# Fitting a nanobody to an acyl carrier protein

Acidic side chains are costly to bury unless they find a partner, while greasy ones favor close packing away from water. Our site, on a Streptomyces acyl carrier protein, mixes both kinds across its helices and loops, and a nanobody has to accommodate them together.

Target: MTTPATRPIRESLVTWLTERVAAHVRKAPEEIQPTEPMSSYGLDSIGATSLLVQIEERVGRELDANVPWEYPTIDALTDFVMQLETSDSTGAV

Starting nanobody: DVQLVESGGGLVQPGGSLRLSCAASESLSDKYAYAWYRQGPGEQRELVAVIIGNGKPGYADSVKGRFTISRDNAKNMVYLLMSNLRPEDTAVYYCNRTLRGPWGQGTQVTVSS

Backbone model:
């Protein structure tokens, strides 16, 4: 569940993930729907693994390697990352 | 952090085969992707094969059908079987679990007639 205090952070993360997925599948970000499986745009295991690394660098810790398959849309992946950052949060929320 | 040590590189003729090995200092885990990267002369390091925690392999388009990644949990080993090698496969090959540095020394594969 997203609260009003986290909405700008969520929107920023959706945008960030959309841009990364678009780069991996060589499409414009406008062509990527956050509700569609990333594989439908051609994201393969190499691309999904590379995306995972980018997320790990952003959140500052290793993640379960299965995450992009358990959360196969940008929306689902965003929600997973939001829950991670909320559970690790020491502050503003 | 886990130590991953690459070996098995060498000089091979085009069309030949070679198996690379990656020895891990810890038990392999289903929570990690184990991957092979390569870096050719003057090139950036590229991801060429990955075996994802539940055993899902993936390959770069340039190596599909020719390379096979596998893991042996009993031996703490990850392998890259390379077949039908081409001169463009010449590179230093690196094994990594987090898909980030630090990188080991790698193992050189040279494909030349």

Nothing here has been made or tested; all structures and binding effects are predictions. Numbering runs sequentially along each chain, without an antibody scheme. Each round edits the template, the best nanobody so far.

## Round 1

Q: Should Y32L and L99R go into the template?

A: No, they are predicted to undermine binding. In the template, CDR1's Tyr32 rests against target Glu62 and CDR3's Leu99 against target Val53. The variant has no reliable pose, so neither edit can be singled out.

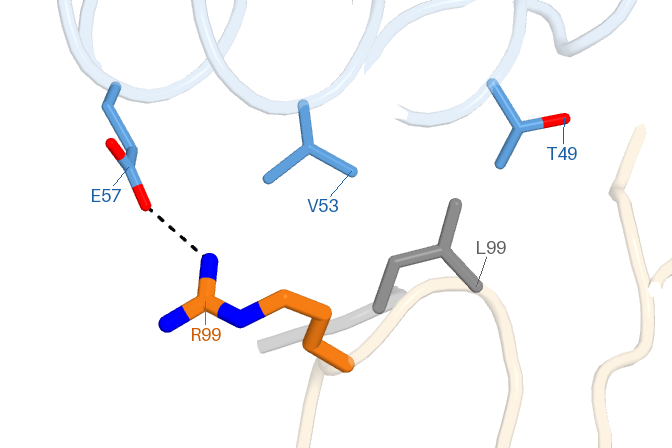
L99R near target Thr49, Val53 and Glu57, with the old side chain gray, the new one orange and target residues blue. Only one of the repeated predictions is pictured each time, with dashes for its possible hydrogen bonds; only those that persist from model to model count as bonds in the text.

## Round 2

Q: Would D30N, G58D and Y59R make binding weaker or stronger?

A: Weaker, the prediction says. CDR1's Asp30 makes a backbone hydrogen bond to target Asn66, while CDR2's Gly58 and Tyr59 graze the area around target Ile46. New charges may sit poorly by that greasy residue, but the variant's placement is uncertain.

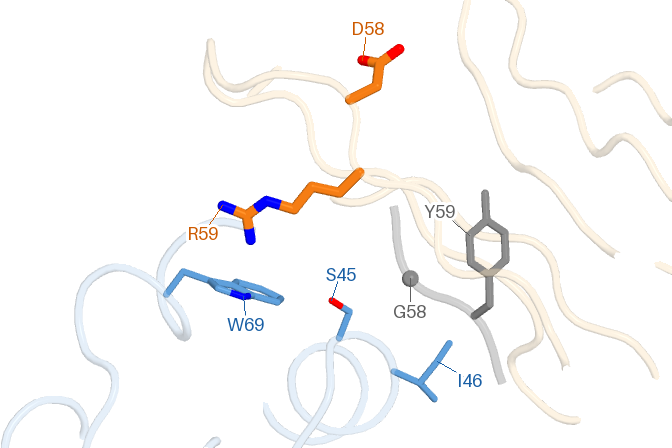
Y59R and G58D, laid onto the template's pose, near target Ser45, Ile46 and Trp69.

## Round 3

Q: Briefly, what do K31R and Y59V do to binding?

A: They are predicted to improve it, and both join the template. Arg31 keeps Lys31's backbone bond with target Ala65 and adds packing and a salt bridge with target Asp64, plausibly through its longer reach. Val59 only brushes target Ile46. CDR2 also gains backbone hydrogen bonds, from Asn54 to target Asn66 and from Lys56 to target Ser45, so the credit may be spread around.

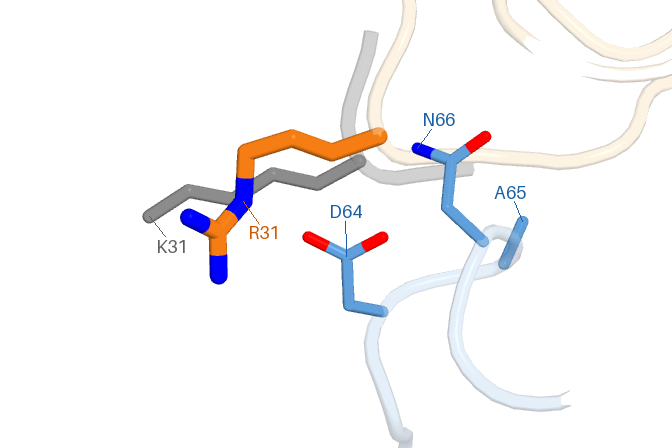
K31R beside target Asp64, Ala65 and Asn66.

## Round 4

Q: Are N54D and G55V bad news for binding?

A: Yes, modelled binding suffers. CDR2's Asn54 hydrogen-bonds to and packs against target Asn66, with Gly55 just alongside; neither replacement holds a lasting contact. Farther off, the binder's Arg100 loses its salt bridge to target Glu56. Extra negative charge or a stiffer loop could be responsible.

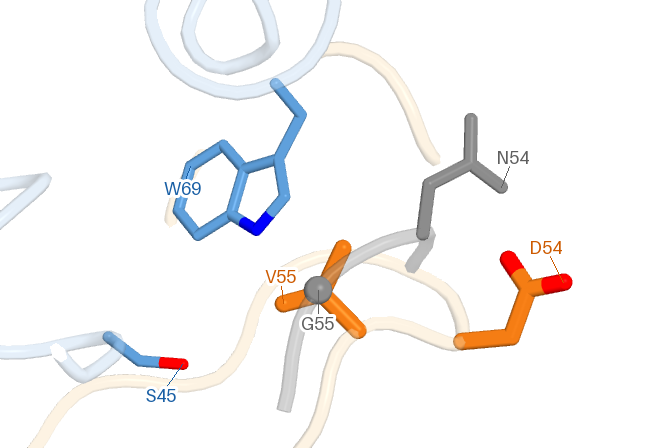
N54D and G55V near target Ser45 and Trp69, with the old binder laid onto the new pose.

## Round 5

Q: Are V50P and L99S enhancing, neutral or detrimental?

A: Strongly detrimental, by prediction. CDR2's Val50 nestles against target Ser45, Ile46 and Thr49, and Leu99 covers target Val53. No convincing pose survives. Proline removes a backbone hydrogen-bond donor and may distort the strand carrying position 50.

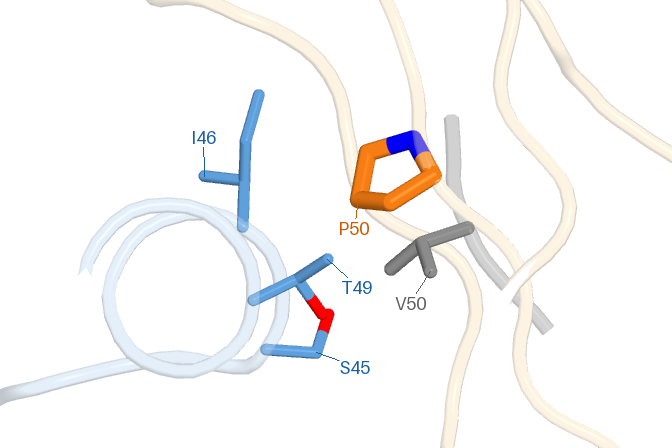
V50P facing target Ser45, Ile46 and Thr49.

## Round 6

Q: Do Y32W and L99G belong in the template?

A: Yes, they boost predicted binding and are carried forward. Trp32 packs against target Glu62 as tyrosine did. Gly99 gives up target Val53, but its neighbors gain: Thr98 meets target Thr49, and Arg100 packs against Glu62 and forms a salt bridge with it. Glycine may let CDR3 settle differently, apparently outweighing Asn54's lost hold on target Asn66.

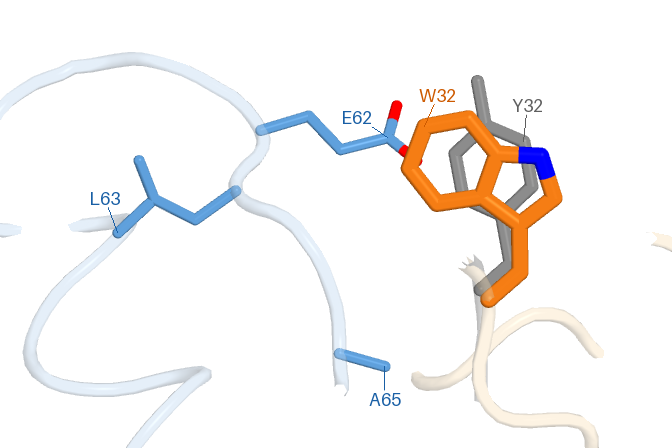
Y32W beside target Glu62, Leu63 and Ala65.

## Round 7

Q: Would a variant with R31H, R97T and R100Y bind more weakly or more strongly?

A: Far more weakly, according to the model. The outgoing arginines all pair with target acids: Arg31 with Asp64, Arg97 with Glu62, and Arg100 with Glu56 and Glu62. The replacements are largely uncharged, which may explain why the variant finds no dependable pose.

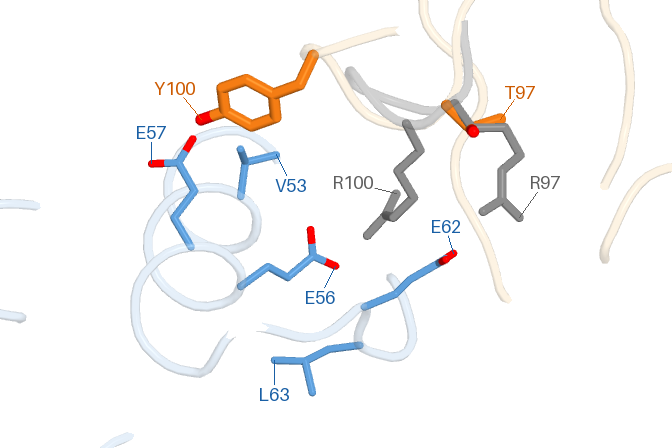
R100Y and R97T, laid onto the template's pose, near target Glu56, Glu57 and Glu62.

## Round 8

Q: In short, how do R31T, N54G and K56H affect binding?

A: Predicted binding improves, and all three enter the template. Thr31 surrenders the salt bridge but still packs against target Asp64 and bonds to the Ala65 backbone. Gly54 skims target Asn66, which Asn54 had let go. His56 retains the backbone bond to target Ser45, and it adds packing and a hydrogen bond with target Trp69. A polar ring suits tryptophan, making this the likeliest contributor, though it is never tried alone.

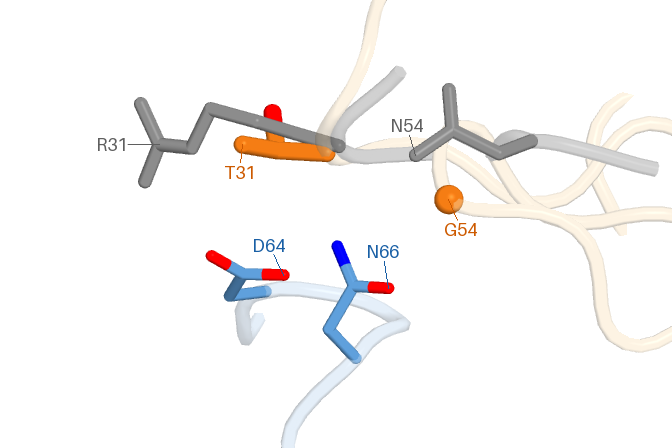
R31T and N54G near target Asp64 and Asn66.

## Round 9

Q: Do D30P and R97E spell trouble for binding?

A: Yes, predicted binding falls sharply, and the pose becomes unreliable. Glu97 swaps the salt bridge with target Glu62 for probable repulsion. Proline may also disturb Asp30's backbone bond to target Asn66.

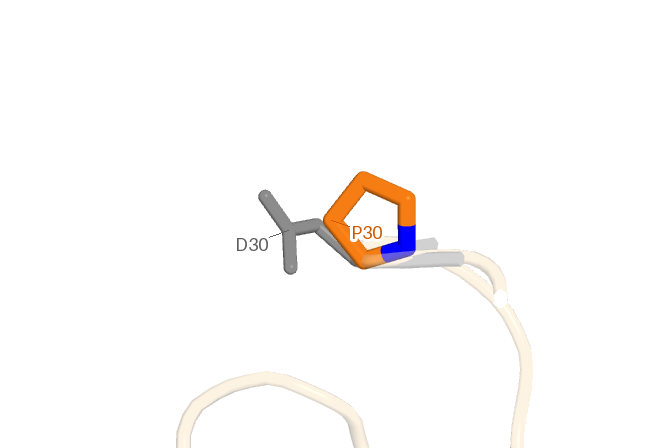
D30P, with no target residue close enough to draw.

## Round 10

Q: How would you classify D30Y, I52V and R100M?

A: Highly detrimental to computed affinity. CDR2's Ile52 packs against target Ala65, Asn66 and Trp69, and valine offers less surface. Methionine cannot replace Arg100's charge pairing, and Asp30's link to Asn66 is at risk again. Without a trustworthy pose, these remain suspects.

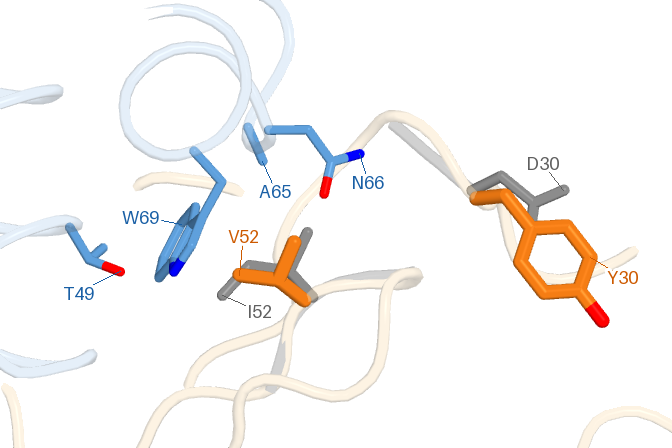
I52V and D30Y near target Thr49, Ala65, Asn66 and Trp69.

## Round 11

Q: Should T31Q, V50L and V59A be kept?

A: No, they badly undermine modelled binding. Gln31 and Leu50 keep their predecessors' partners, and Ala59 still grazes target Ile46. The binder's Pro57 gains a backbone bond to target Ser45, while Trp32 loses the hydrogen bond it now makes to target Glu62. These small shifts hardly explain so large a drop.

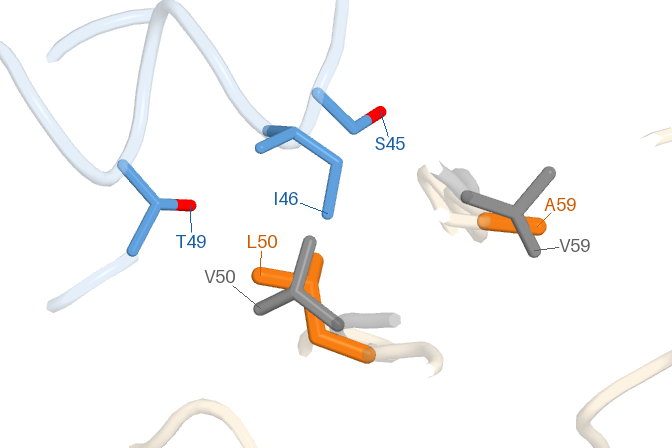
V50L and V59A by target Ser45, Ile46 and Thr49.

## Round 12

Q: With V50Y and P57K, is binding weaker or stronger?

A: The prediction is much weaker, with no credible pose. Tyrosine may be too bulky for Val50's place against the target helix. Pro57 only skims target Ser45, but may help shape CDR2.

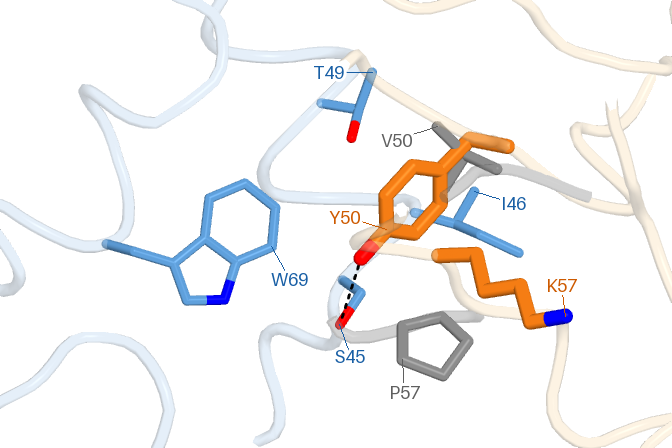
V50Y and P57K near target Ser45, Ile46, Thr49 and Trp69.

## Round 13

Q: Quickly, G54T and R97K and binding?

A: They impair it in the model. Thr54 loses glycine's light touch on target Asn66, while Lys97 preserves the salt bridge with target Glu62. Either charge alone cannot replace arginine's broad, flat tip, or CDR2 dislikes threonine here.

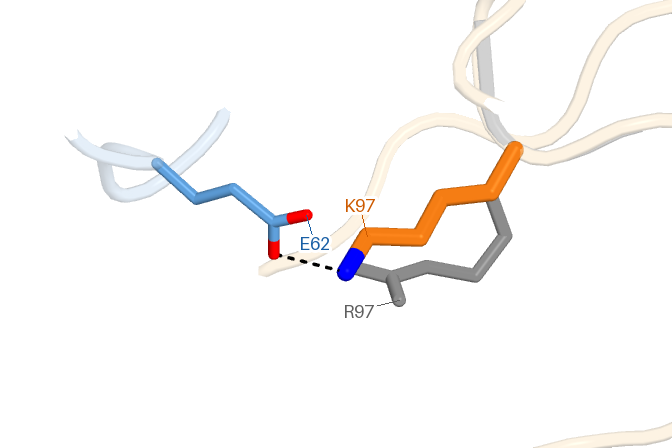
R97K facing target Glu62.

## Round 14

Q: Are T31K, H56I and V59Y bad news?

A: Yes, predicted binding suffers greatly. Lys31 and Tyr59 leave their contacts unchanged. Ile56, however, loses target Trp69 and the bond to target Ser45, suggesting that a greasy side chain cannot stand in for histidine's ring. Trp32 also trades its hydrogen bond to target Glu62 for simple packing.

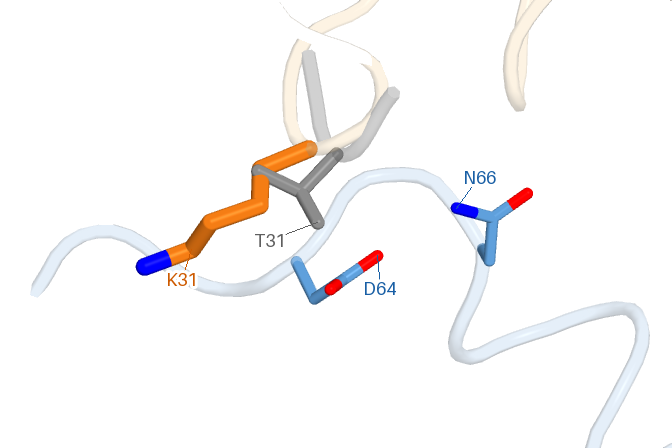
T31K beside target Asp64 and Asn66.

## Round 15

Q: Enhancing, neutral or detrimental: I52M, R97M and R100P?

A: Severely detrimental, the model says. The variant cannot be placed with any certainty. CDR3 loses the charges that pair with target Glu56 and Glu62, a likely cause, and flexible methionine may fit less snugly than Ile52 against target Trp69.

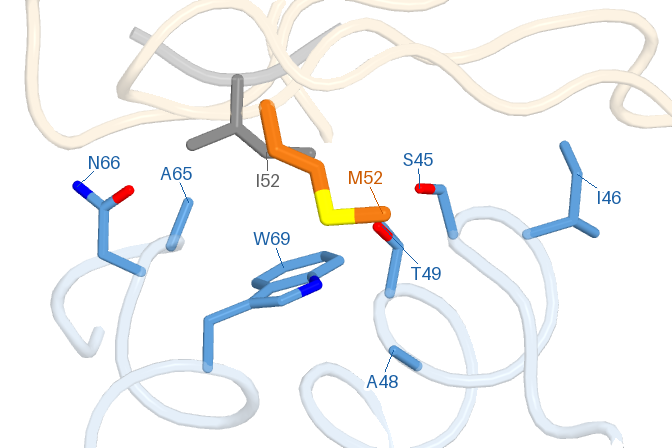
I52M, laid onto the template's pose, near target Ala65, Asn66 and Trp69.

## Round 16

Q: Should the template take W32R and R97Y?

A: No, they are expected to weaken binding. Arg32 replaces tryptophan's hydrogen bond with a salt bridge to target Glu62, while Tyr97 loses that partner and finds no other. Supplying the charge from CDR1 apparently fails to compensate.

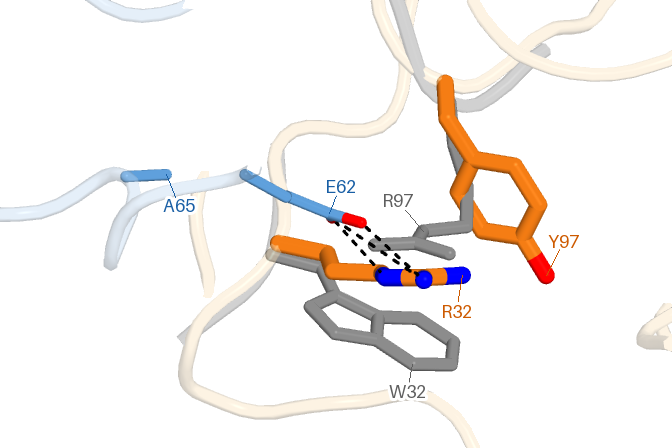
W32R and R97Y near target Glu62 and Ala65.

## Round 17

Q: Would T31H, I52L and G54R weaken or strengthen binding?

A: Weaken it, by prediction. His31 adds a hydrogen bond to target Asp64, and Leu52 keeps isoleucine's partners. Arg54 packs against target Asn66 and forms a salt bridge with target Glu70. The contacts look richer and do not explain the decline.

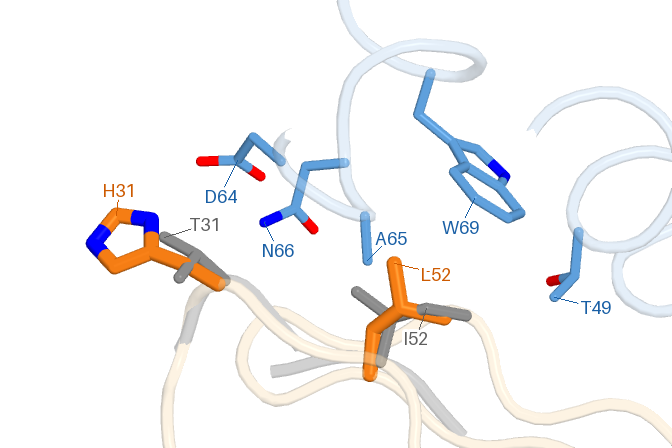
I52L and T31H near target Asp64, Ala65, Asn66 and Trp69.

## Round 18

Q: Briefly, what about T31I and T98G?

A: They greatly impair predicted binding. Ile31 keeps threonine's contacts with target Asp64 and Ala65. Thr98 brushes target Thr49 and Val53, and Gly98 only the latter. So small a change leaves the result unexplained, though adjacent glycines might leave CDR3 too floppy.

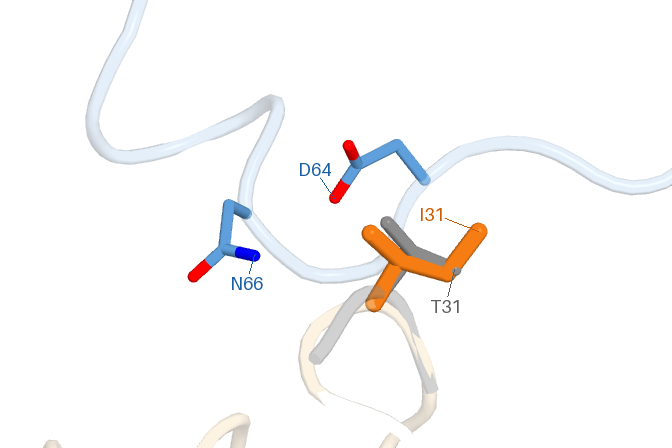
T31I beside target Asp64 and Asn66.

## What this target wants

The best design comes from round 8. It carries K31T, Y32W, N54G, K56H, Y59V and L99G, and has a confidently modelled interface and far better predicted binding than the start.

Final nanobody: DVQLVESGGGLVQPGGSLRLSCAASESLSDTWAYAWYRQGPGEQRELVAVIIGGGHPGVADSVKGRFTISRDNAKNMVYLLMSNLRPEDTAVYYCNRTGRGPWGQGTQVTVSS

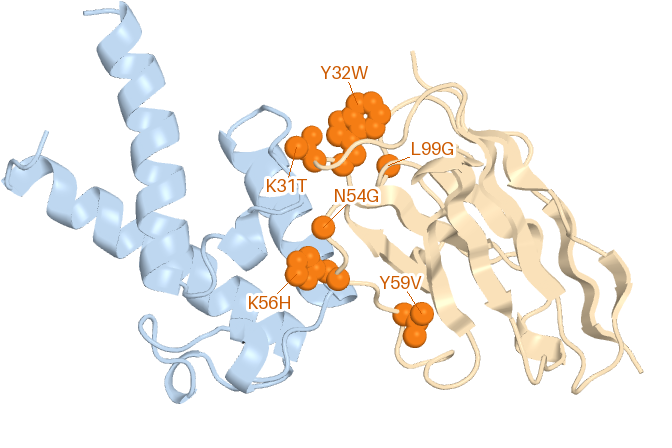
The final complex, with the target pale blue, the binder pale orange and side chains that differ from the start as orange spheres.

Every round bundles edits, so lessons about single positions are inferences. The predictions favor arginines at binder positions 97 and 100, facing the target's Glu62 and Glu56, with Trp32 also bonding to Glu62. They favor compact, branched hydrophobics in CDR2: Val50 against target Ile46 and Thr49, flanked by framework Leu47, and Ile52 against target Ala65, Asn66 and Trp69. A small polar ring at 56 completes the hold on Trp69.

CDR1 grips the target's loop through backbone bonds from Asp30 and Thr31, and the best design needs no charge at 31. Glycine appears well suited to 54 and 99. At the edge, framework Lys64 pairs with target Asp44, although framework Asp61 brings a like charge close.

The predictions argue against removing the CDR3 arginines, replacing Asp30, or reshaping positions 50 and 52, even conservatively. They also caution against chasing salt bridges, since a variant can gain one and still fare worse.